Nanobody replacements against a Listeria ArsD family protein

The nanobody covers a largely helical surface of an arsenic metallochaperone ArsD family protein from Listeria, where hydrophobic side chains lie beside glutamates and a loop near the end of the chain.

Target sequence: MIKIDYFYSPEKESEINLEIWQSFIDSGEEGLRIYQEYKNDIYNIQLHQVTSVDQNGFPGLVEDLLICNEMSALPILVVNHKVYQHGSFSLIEAIEDILDIGLSIQVEE

Starting nanobody: DVQLQESGGGLVQAGGSLRLSCAASGSISRFPLMGWWRQAPGKEREFVARITRRGRTELADSVKGRFTISIDSAENTLALQMNRLKPEDTAVYYCFAFFIREYWGQGTQVTVSS

In silico complex, binder last:
């Protein structure tokens, strides 16, 4: 099982990134079957909106990052209870690495 | 099982136009993301255009203003309108769709002669 918790600011997050994440969640059992057939694994994905550093219920490592960096710590990507990446990173590349899939989407820079 | 089929490629003179189409097996509305990539001989596959299910588009800088991407839900197709074609646009063009995993068409050749 690949457990993913993604903490983000709704004001700053890319709509394309959120549509990709939300498509995994919205697909329900169909998405899990497709992924299991493709990679022989299962995922659990939860998205967490963060509007204030003073919110309760953050995991300890997430809380520590928010204390040190405030809202600039976001987004925070947690995989299997460990911070995988935070702040400035390519979410598309992270999804490809974590889920071992090819999204074949490159942002020109 | 998703299948994507491109059509509309061919030979065209510089300054001309082509319209590529991609048909999908099953409803195209299930894909949160679709697009076009291209590969010229000896080069890596490069991004051309993408469109979300909600209609948001992004185009590569090299084709911005010349290419238009669209979805026709009634015909269940993805389209790429290519105007003012240049020899640099010569490539195999691939239809791309995403739903949990990536799906690719077999490609269609576009050749732009000077």
């Amino acid at each position: 099982m690949i457990k993913i918790d993604y903490f983000y600011s709704p004001e700053k997050e890319s709509e394309i990134n959120l549509e990709i994440w939300q498509s995994f969640i919205d697909s329900g059992e169909e998405g899990l079957r497709i992924y299991q057939e493709y990679k022989n694994d299962i995922y659990n994905i939860q998205l967490h909106q963060v509007t204030s550093v003073d919110q309760n219920g953050f995991p300890g490592l997430v809380e520590d990052l928010l204390i040190c960096n405030e809202m600039s710590a976001l987004p925070i990507l947690v995989v299997n209870h460990k911070v995988y990446q935070h702040g400035s990173f390519s979410l598309i590349e992270a999804i490809e690495d974590i889920l071992d899939i090819g999204l074949s989407i490159q942002v020109e820079e | 099982d998703v299948q994507l089929q491109e059509s509309g490629g061919g030979l065209v003179q510089a300054g001309g136009s082509l319209r590529l189409s991609c048909a999908a097996s099953g409803s195209i509305s299930r894909f949160p993301l679709m697009g076009w990539w291209r590969q010229a001989p000896g080069k890596e596959r490069e991004f051309v255009a993408r469109i979300t299910r909600r209609g948001r588009t992004e185009l590569a800088d090299s084709v911005k203003g010349r290419f238009t991407i669209s979805i026709d839900s009634a015909e269940n197709t993805l389209a790429l309108q290519m105007n003012r074609l240049k020899p640099e646009d010569t490539a195999v063009y691939y239809c791309f769709a995403f739903f949990i995993r990536e799906y690719w068409g077999q490609g269609t050749q576009v050749t732009v002669s000077s």

Every structure and binding effect described here is a computational prediction, not a measurement. Residues are numbered sequentially along each chain, without an antibody numbering scheme. Replacements are always in the nanobody, and each round is compared with the parent sequence, the best design up to that point.

1. R30W replaces a CDR1 arginine that forms a salt bridge with target E30. The variant is a far poorer predicted binder and is dropped. It has no reliable pose, probably in part because the bulky, neutral tryptophan cannot pair with the glutamate's charge.

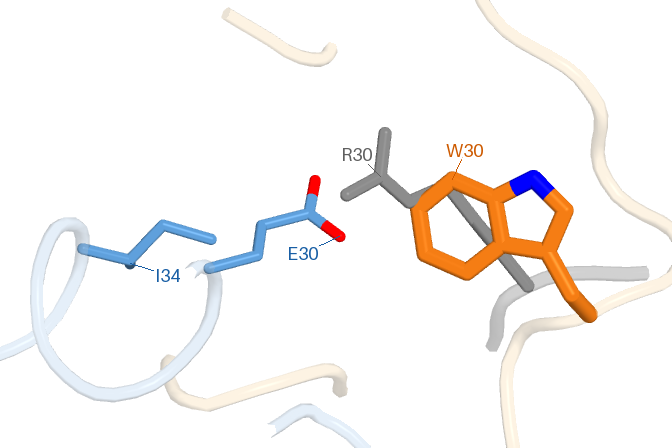
R30W, overlaid on the parent's pose near target E30 and I34, with the old side chain gray, the new one orange and target residues blue. Throughout, dashed lines are the polar contacts of just the one model drawn; the text counts only contacts that most of the models share.

2. F99L/I100Q alters two CDR3 residues: F99 rests against target S27, E30 and I34, and I100 against target F24, S27, G31, I34 and Y35. The predicted effect is strongly negative, so the parent stays. The model cannot place the variant confidently. Lost aromatic surface or a polar amide in a hydrophobic site could each be responsible.

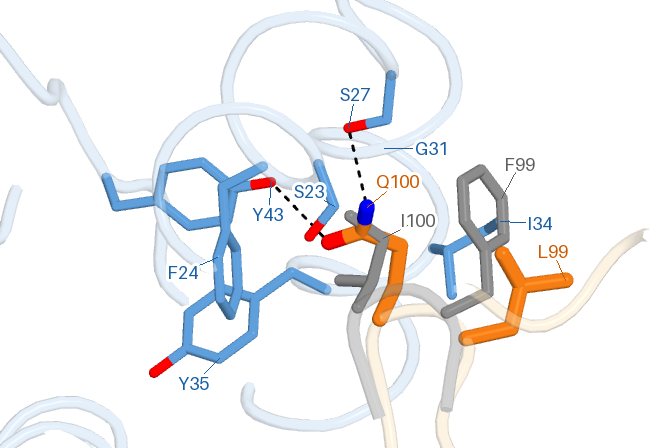
F99L/I100Q beside target S23, F24, S27, G31, I34 and Y35.

3. E58M changes a CDR2 glutamate that only grazes target I16 and V107. It underperforms badly in silico and is set aside. No dependable pose emerges, which the glutamate's slight contacts do not explain.

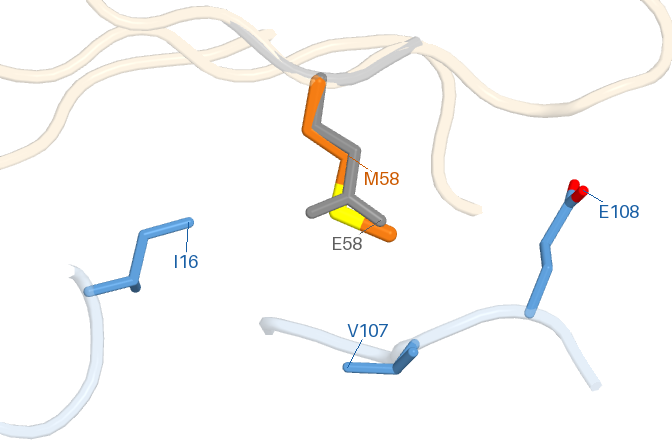
E58M, overlaid on the parent's pose near target I16, V107 and E108.

4. R53K exchanges one positive side chain for another at a CDR2 position with no stable target contact. The modelled interface improves, and this becomes the parent sequence. K53 merely brushes target E19, but its neighbour R54 gains a salt bridge to that glutamate. The benefit may therefore be indirect, through the way the loop sits.

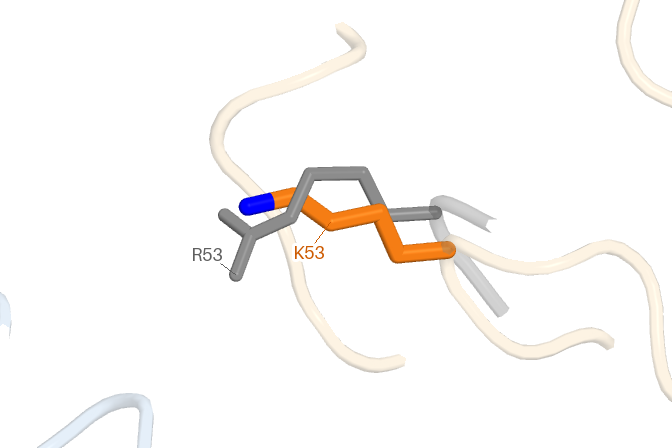
R53K, with no target residue near enough to be drawn.

5. T52Y/R54M/R101L spans two loops. In CDR2, T52 lies against target I16 and R54 pairs with target E19; in CDR3, R101 leans on target I34 and Y38. The combination is predicted to be severely damaging and is not kept. Its pose is uncertain. Tyrosine may crowd I16 and methionine cannot form a salt bridge, but no single cause is isolated.

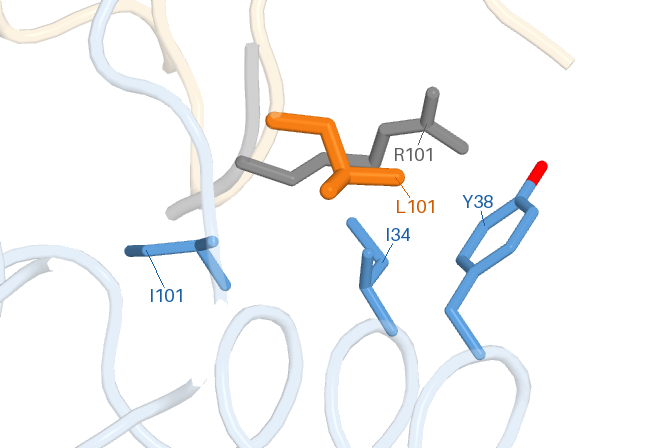
R101L beside target I34, Y38 and I101.

6. T52N/F96Y changes the threonine against target I16 and a CDR3 phenylalanine against target L103. The modelled interface deteriorates sharply, leaving the parent in place. No trustworthy pose results. Both replacements add polarity next to aliphatic side chains, perhaps without finding hydrogen-bond partners to compensate.

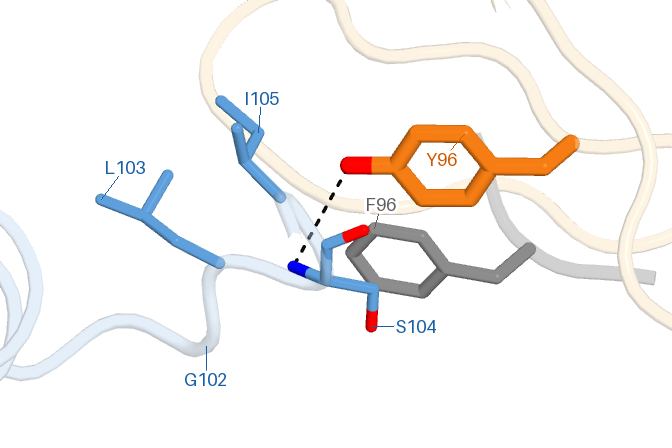
F96Y beside target G102, L103, S104 and I105.

7. I100F enlarges the CDR3 residue nestled among target F24, G31, I34 and Y35. This is a much poorer predicted binder and is discarded. The model finds no convincing placement. Since phenylalanine is hydrophobic too, the site probably selects for size and shape, with room for a branched side chain but not a rigid ring.

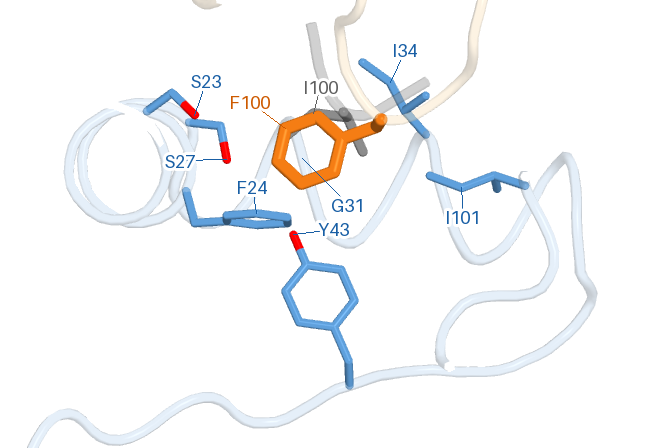
I100F among target F24, S27, G31, I34, Y43 and I101.

8. R54V/I100G/E102S affects the salt bridge to target E19, the isoleucine against target F24 and its neighbours, and CDR3 E102, which hydrogen-bonds to target Y38 and the backbone of target G102. The predicted effect is heavily negative, and the parent is retained. The pose is unresolved. All three side chains shrink, and glycine in particular would leave a hydrophobic site empty.

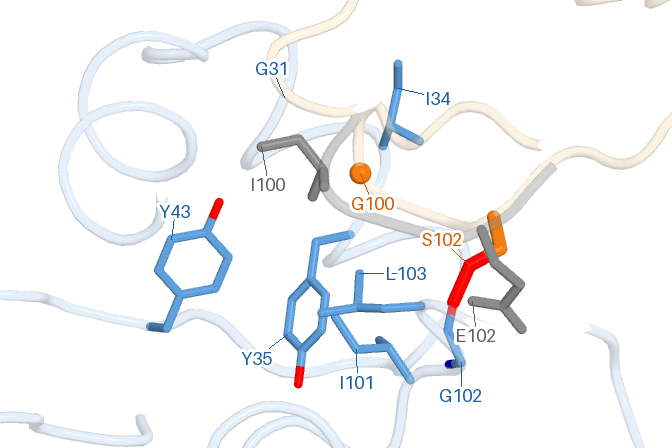
I100G/E102S near target G31, I34, Y35, I101, G102 and L103.

9. R101L/E102Y replaces two charged CDR3 residues: R101 against target I34 and Y38, and E102, bonded to target Y38 and G102. The pair outperforms the parent in silico and is carried forward. L101 keeps the arginine's partners and adds target I101, while Y102 contacts and hydrogen-bonds to target E96. The pose shifts: nanobody F98 reaches target I92, though it and F96 leave target L103. Leucine plausibly suits the hydrophobic patch, and tyrosine can donate a hydrogen bond to a carboxylate. R101L also appeared in round 5, so its company evidently matters.

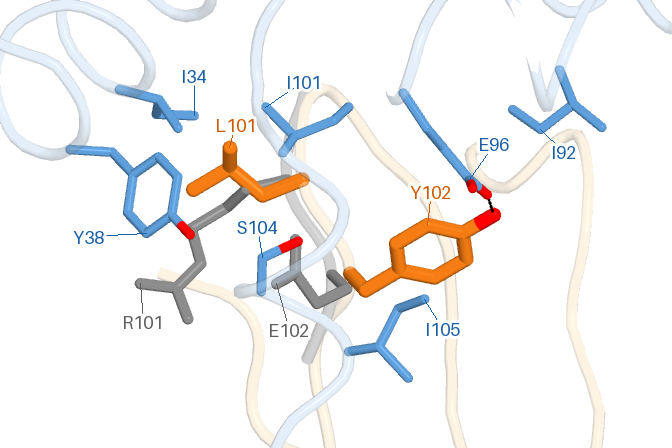
R101L/E102Y with target I34, Y38, I92, E96 and I101.

10. R54S/L101W changes an arginine now paired with target E15 and E19, and the leucine against target I34, Y38 and I101. Predicted binding is far poorer, so neither replacement is adopted. The variant lacks a credible pose. Serine gives up the charge pairing, and tryptophan may be too large for the patch.

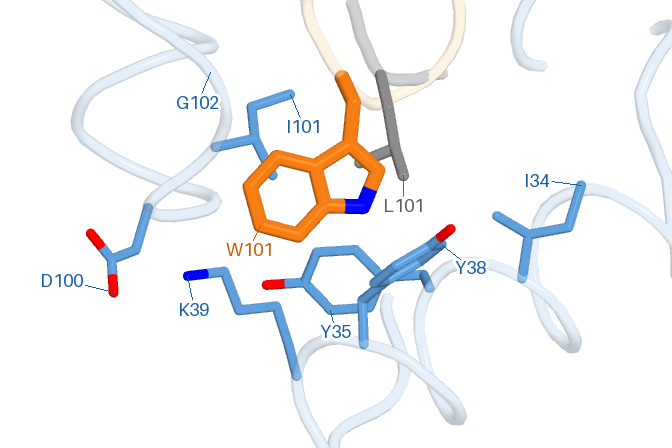
L101W near target I34, Y35, Y38 and I101.

11. R54K/F99I/Y103W involves the same arginine, the phenylalanine on target S27, E30 and I34, and a CDR3 tyrosine that skims target I34. The set is predicted to be very damaging and is rejected. No firm pose is found, even though each replacement keeps its broad chemical class. Shape may matter here, but the three effects cannot be separated.

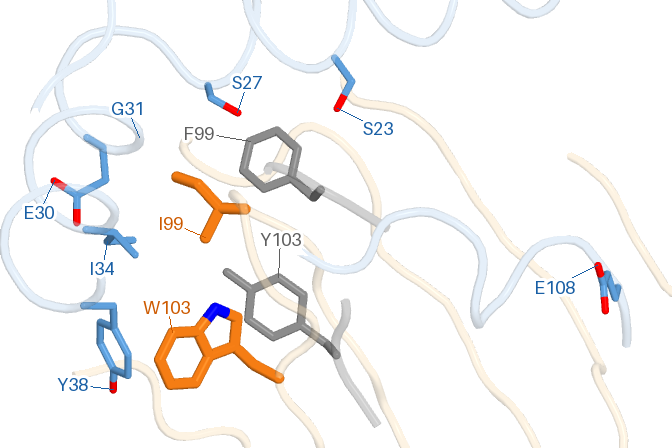
F99I/Y103W near target S23, S27, E30, G31, I34 and Y38.

12. P32F/L101R replaces a CDR1 proline against target E19, I20 and S23, and restores arginine where leucine meets target I34, Y38 and I101. The pair is predicted to be tolerated, with essentially no change, and the parent stays. F32 lies on target S23, F24 and S27, while R101 keeps only target Y38. Nanobody T52 gains a hydrogen bond to target E19, and R54 loses its salt bridge to target E15. Gains and losses may cancel.

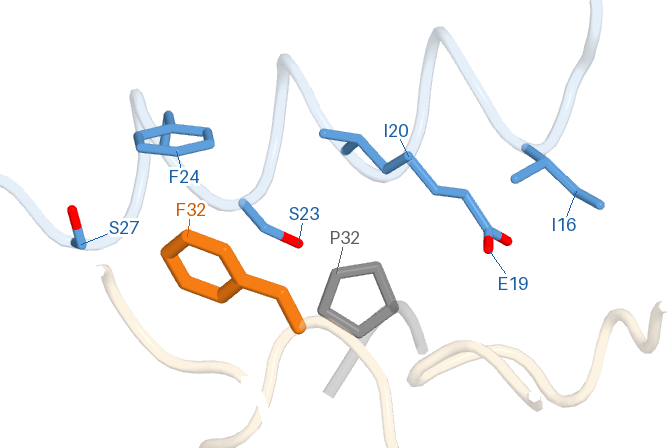
P32F beside target E19, I20, S23, F24 and S27.

13. P32V/T52S/R56T changes that same proline, the threonine on target I16, and a CDR2 arginine that by now has no stable contact. The trio is predicted to be advantageous and becomes the parent sequence. V32 touches target E19 and S23, S52 keeps target I16 and hydrogen-bonds to E19, and T56 makes only glancing contact. Nanobody L33 gains target I16 and I20, while R54 trades its E19 salt bridge for a backbone hydrogen bond. The loops may settle closer to the helix, though no one replacement can be credited.

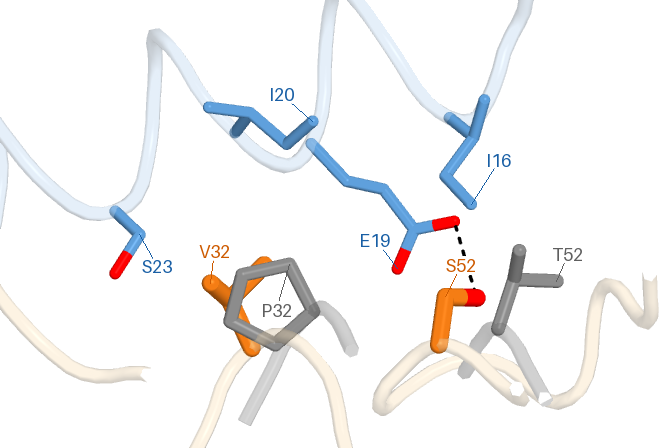
P32V/T52S with target I16, E19, I20 and S23.

14. V32E puts an acid in place of the valine on target E19 and S23. The modelled interface deteriorates greatly, and valine is kept. E32 touches the same residues but brings its negative charge close to E19. Repulsion is the likely cause, and may explain why nanobody L33 leaves target I16 and R54 loses its backbone hydrogen bond.

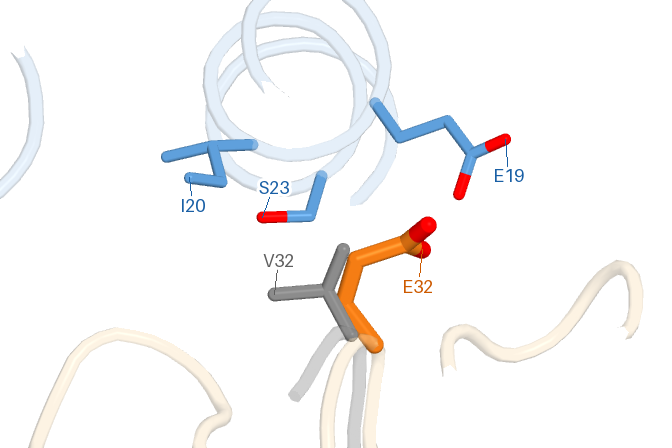
V32E beside target E19, I20 and S23.

15. S52T/L101R/Y102D alters the serine bonded to target E19, the leucine on target I34, Y38 and I101, and the tyrosine against target E96 and L103. The variant underperforms by a wide margin in silico and is dropped. In a shifted pose, T52 scarcely reaches the target, R101 lacks the target I101 contact, and D102 bonds to target S104 instead of E96. Because L101R was tolerated alongside P32F, suspicion falls more on the other two, especially an aspartate near acidic E96.

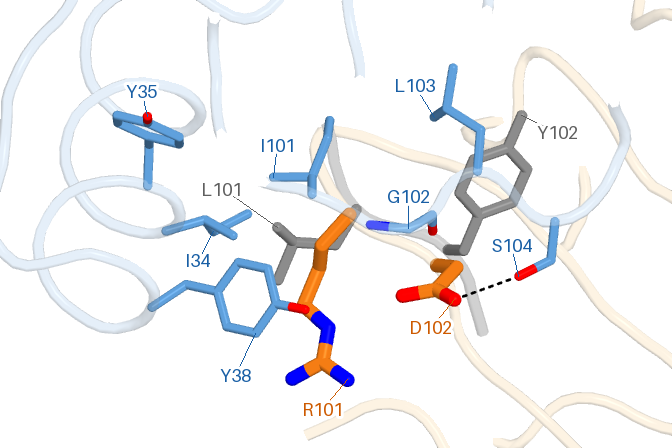
L101R/Y102D near target I34, Y38, I101, L103 and S104.

16. Y102D/Y103D turns two CDR3 tyrosines into acids; the first bonds to target E96, and the second lightly touches target I34. The predicted effect is strongly negative, and the parent is unchanged. The variant cannot be placed reliably, plausibly because it loses aromatic surface and adds negative charge facing an acidic target.

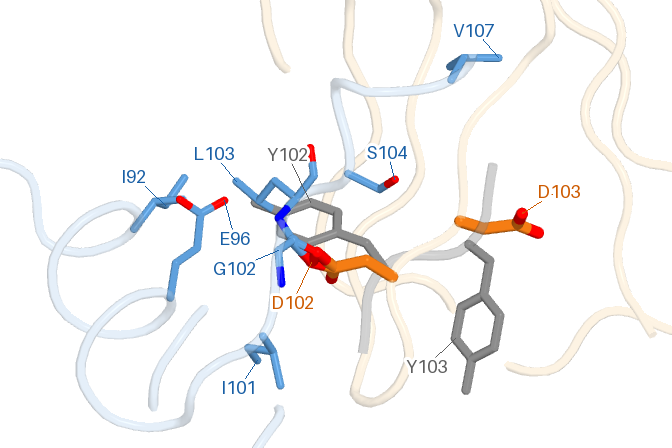
Y102D/Y103D near target I92, E96, I101, L103 and S104.

17. V32P/T56R/Y102E returns three positions to their starting residues. V32 lies on target E19 and S23, T56 grazes target E15, I16 and E19, and Y102 bonds to target E96. The result is a much poorer predicted binder and is not retained. P32 keeps only S23, R56 hardly touches the target, and nanobody L33 loses target I20. E102 bonds to the backbone of target L103 but sits near E96, where like charges probably repel.

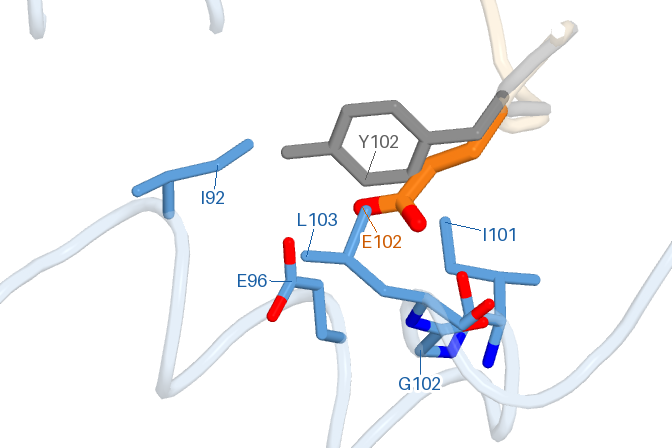
Y102E with target I92, E96, I101, G102 and L103.

18. F99K/I100K/Y102F changes the phenylalanine on target S27 and I34, the isoleucine among target F24, G31, I34 and Y35, and the tyrosine bonded to target E96. It is predicted to be highly damaging, so the parent stands. No secure pose is obtained. Burying lysines against hydrophobic residues is likely costly, and phenylalanine lacks the hydroxyl for bonding to E96.

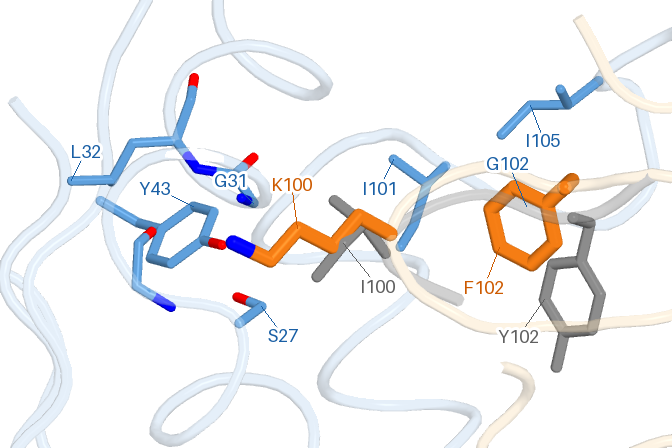
I100K/Y102F, overlaid on the parent's pose near target S27, G31, Y43, I101 and I105.

The best design overall comes from round 13 and carries P32V/T52S/R53K/R56T/R101L/E102Y. It is a far better predicted binder than the start, and its interface is modelled with confidence.

Final nanobody: DVQLQESGGGLVQAGGSLRLSCAASGSISRFVLMGWWRQAPGKEREFVARISKRGTTELADSVKGRFTISIDSAENTLALQMNRLKPEDTAVYYCFAFFILYYWGQGTQVTVSS

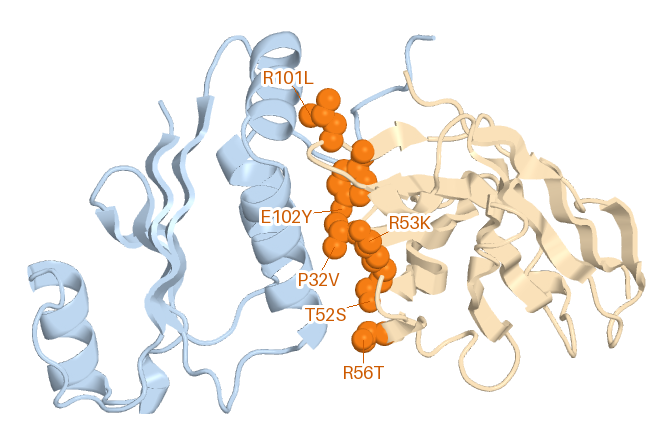
The final complex, with the target pale blue, the nanobody pale orange and side chains that differ from the start as orange spheres.

The predictions favor a hydrophobic CDR3 at the heart of the interface. Nanobody F98 covers target F24, I92 and I101, F99 covers target S27 and I34, and I100 fits among target F24, G31, I34 and Y35. Leucine suits nanobody position 101, although arginine is tolerated in one setting, and tyrosine at 102 supplies both a ring and a hydrogen bond to target E96. Nanobody L33 adds contact with target I16, I20 and I92, and framework W37 and W104 cover target L103.

Around this core, the models favor partners for the target's glutamates: nanobody R30 for target E30, and a small hydroxyl side chain at 52, together with R54, for target E19. Lysine at 53 appears to help indirectly, and position 32 does best with an uncharged residue such as valine.

The models disfavor acids facing target E19 or E96, tryptophan at nanobody position 30, a ring at 100 and, for unclear reasons, methionine at 58. Every variant that replaces nanobody R54, F99 or I100 is a far poorer predicted binder, although only I100 is tested alone.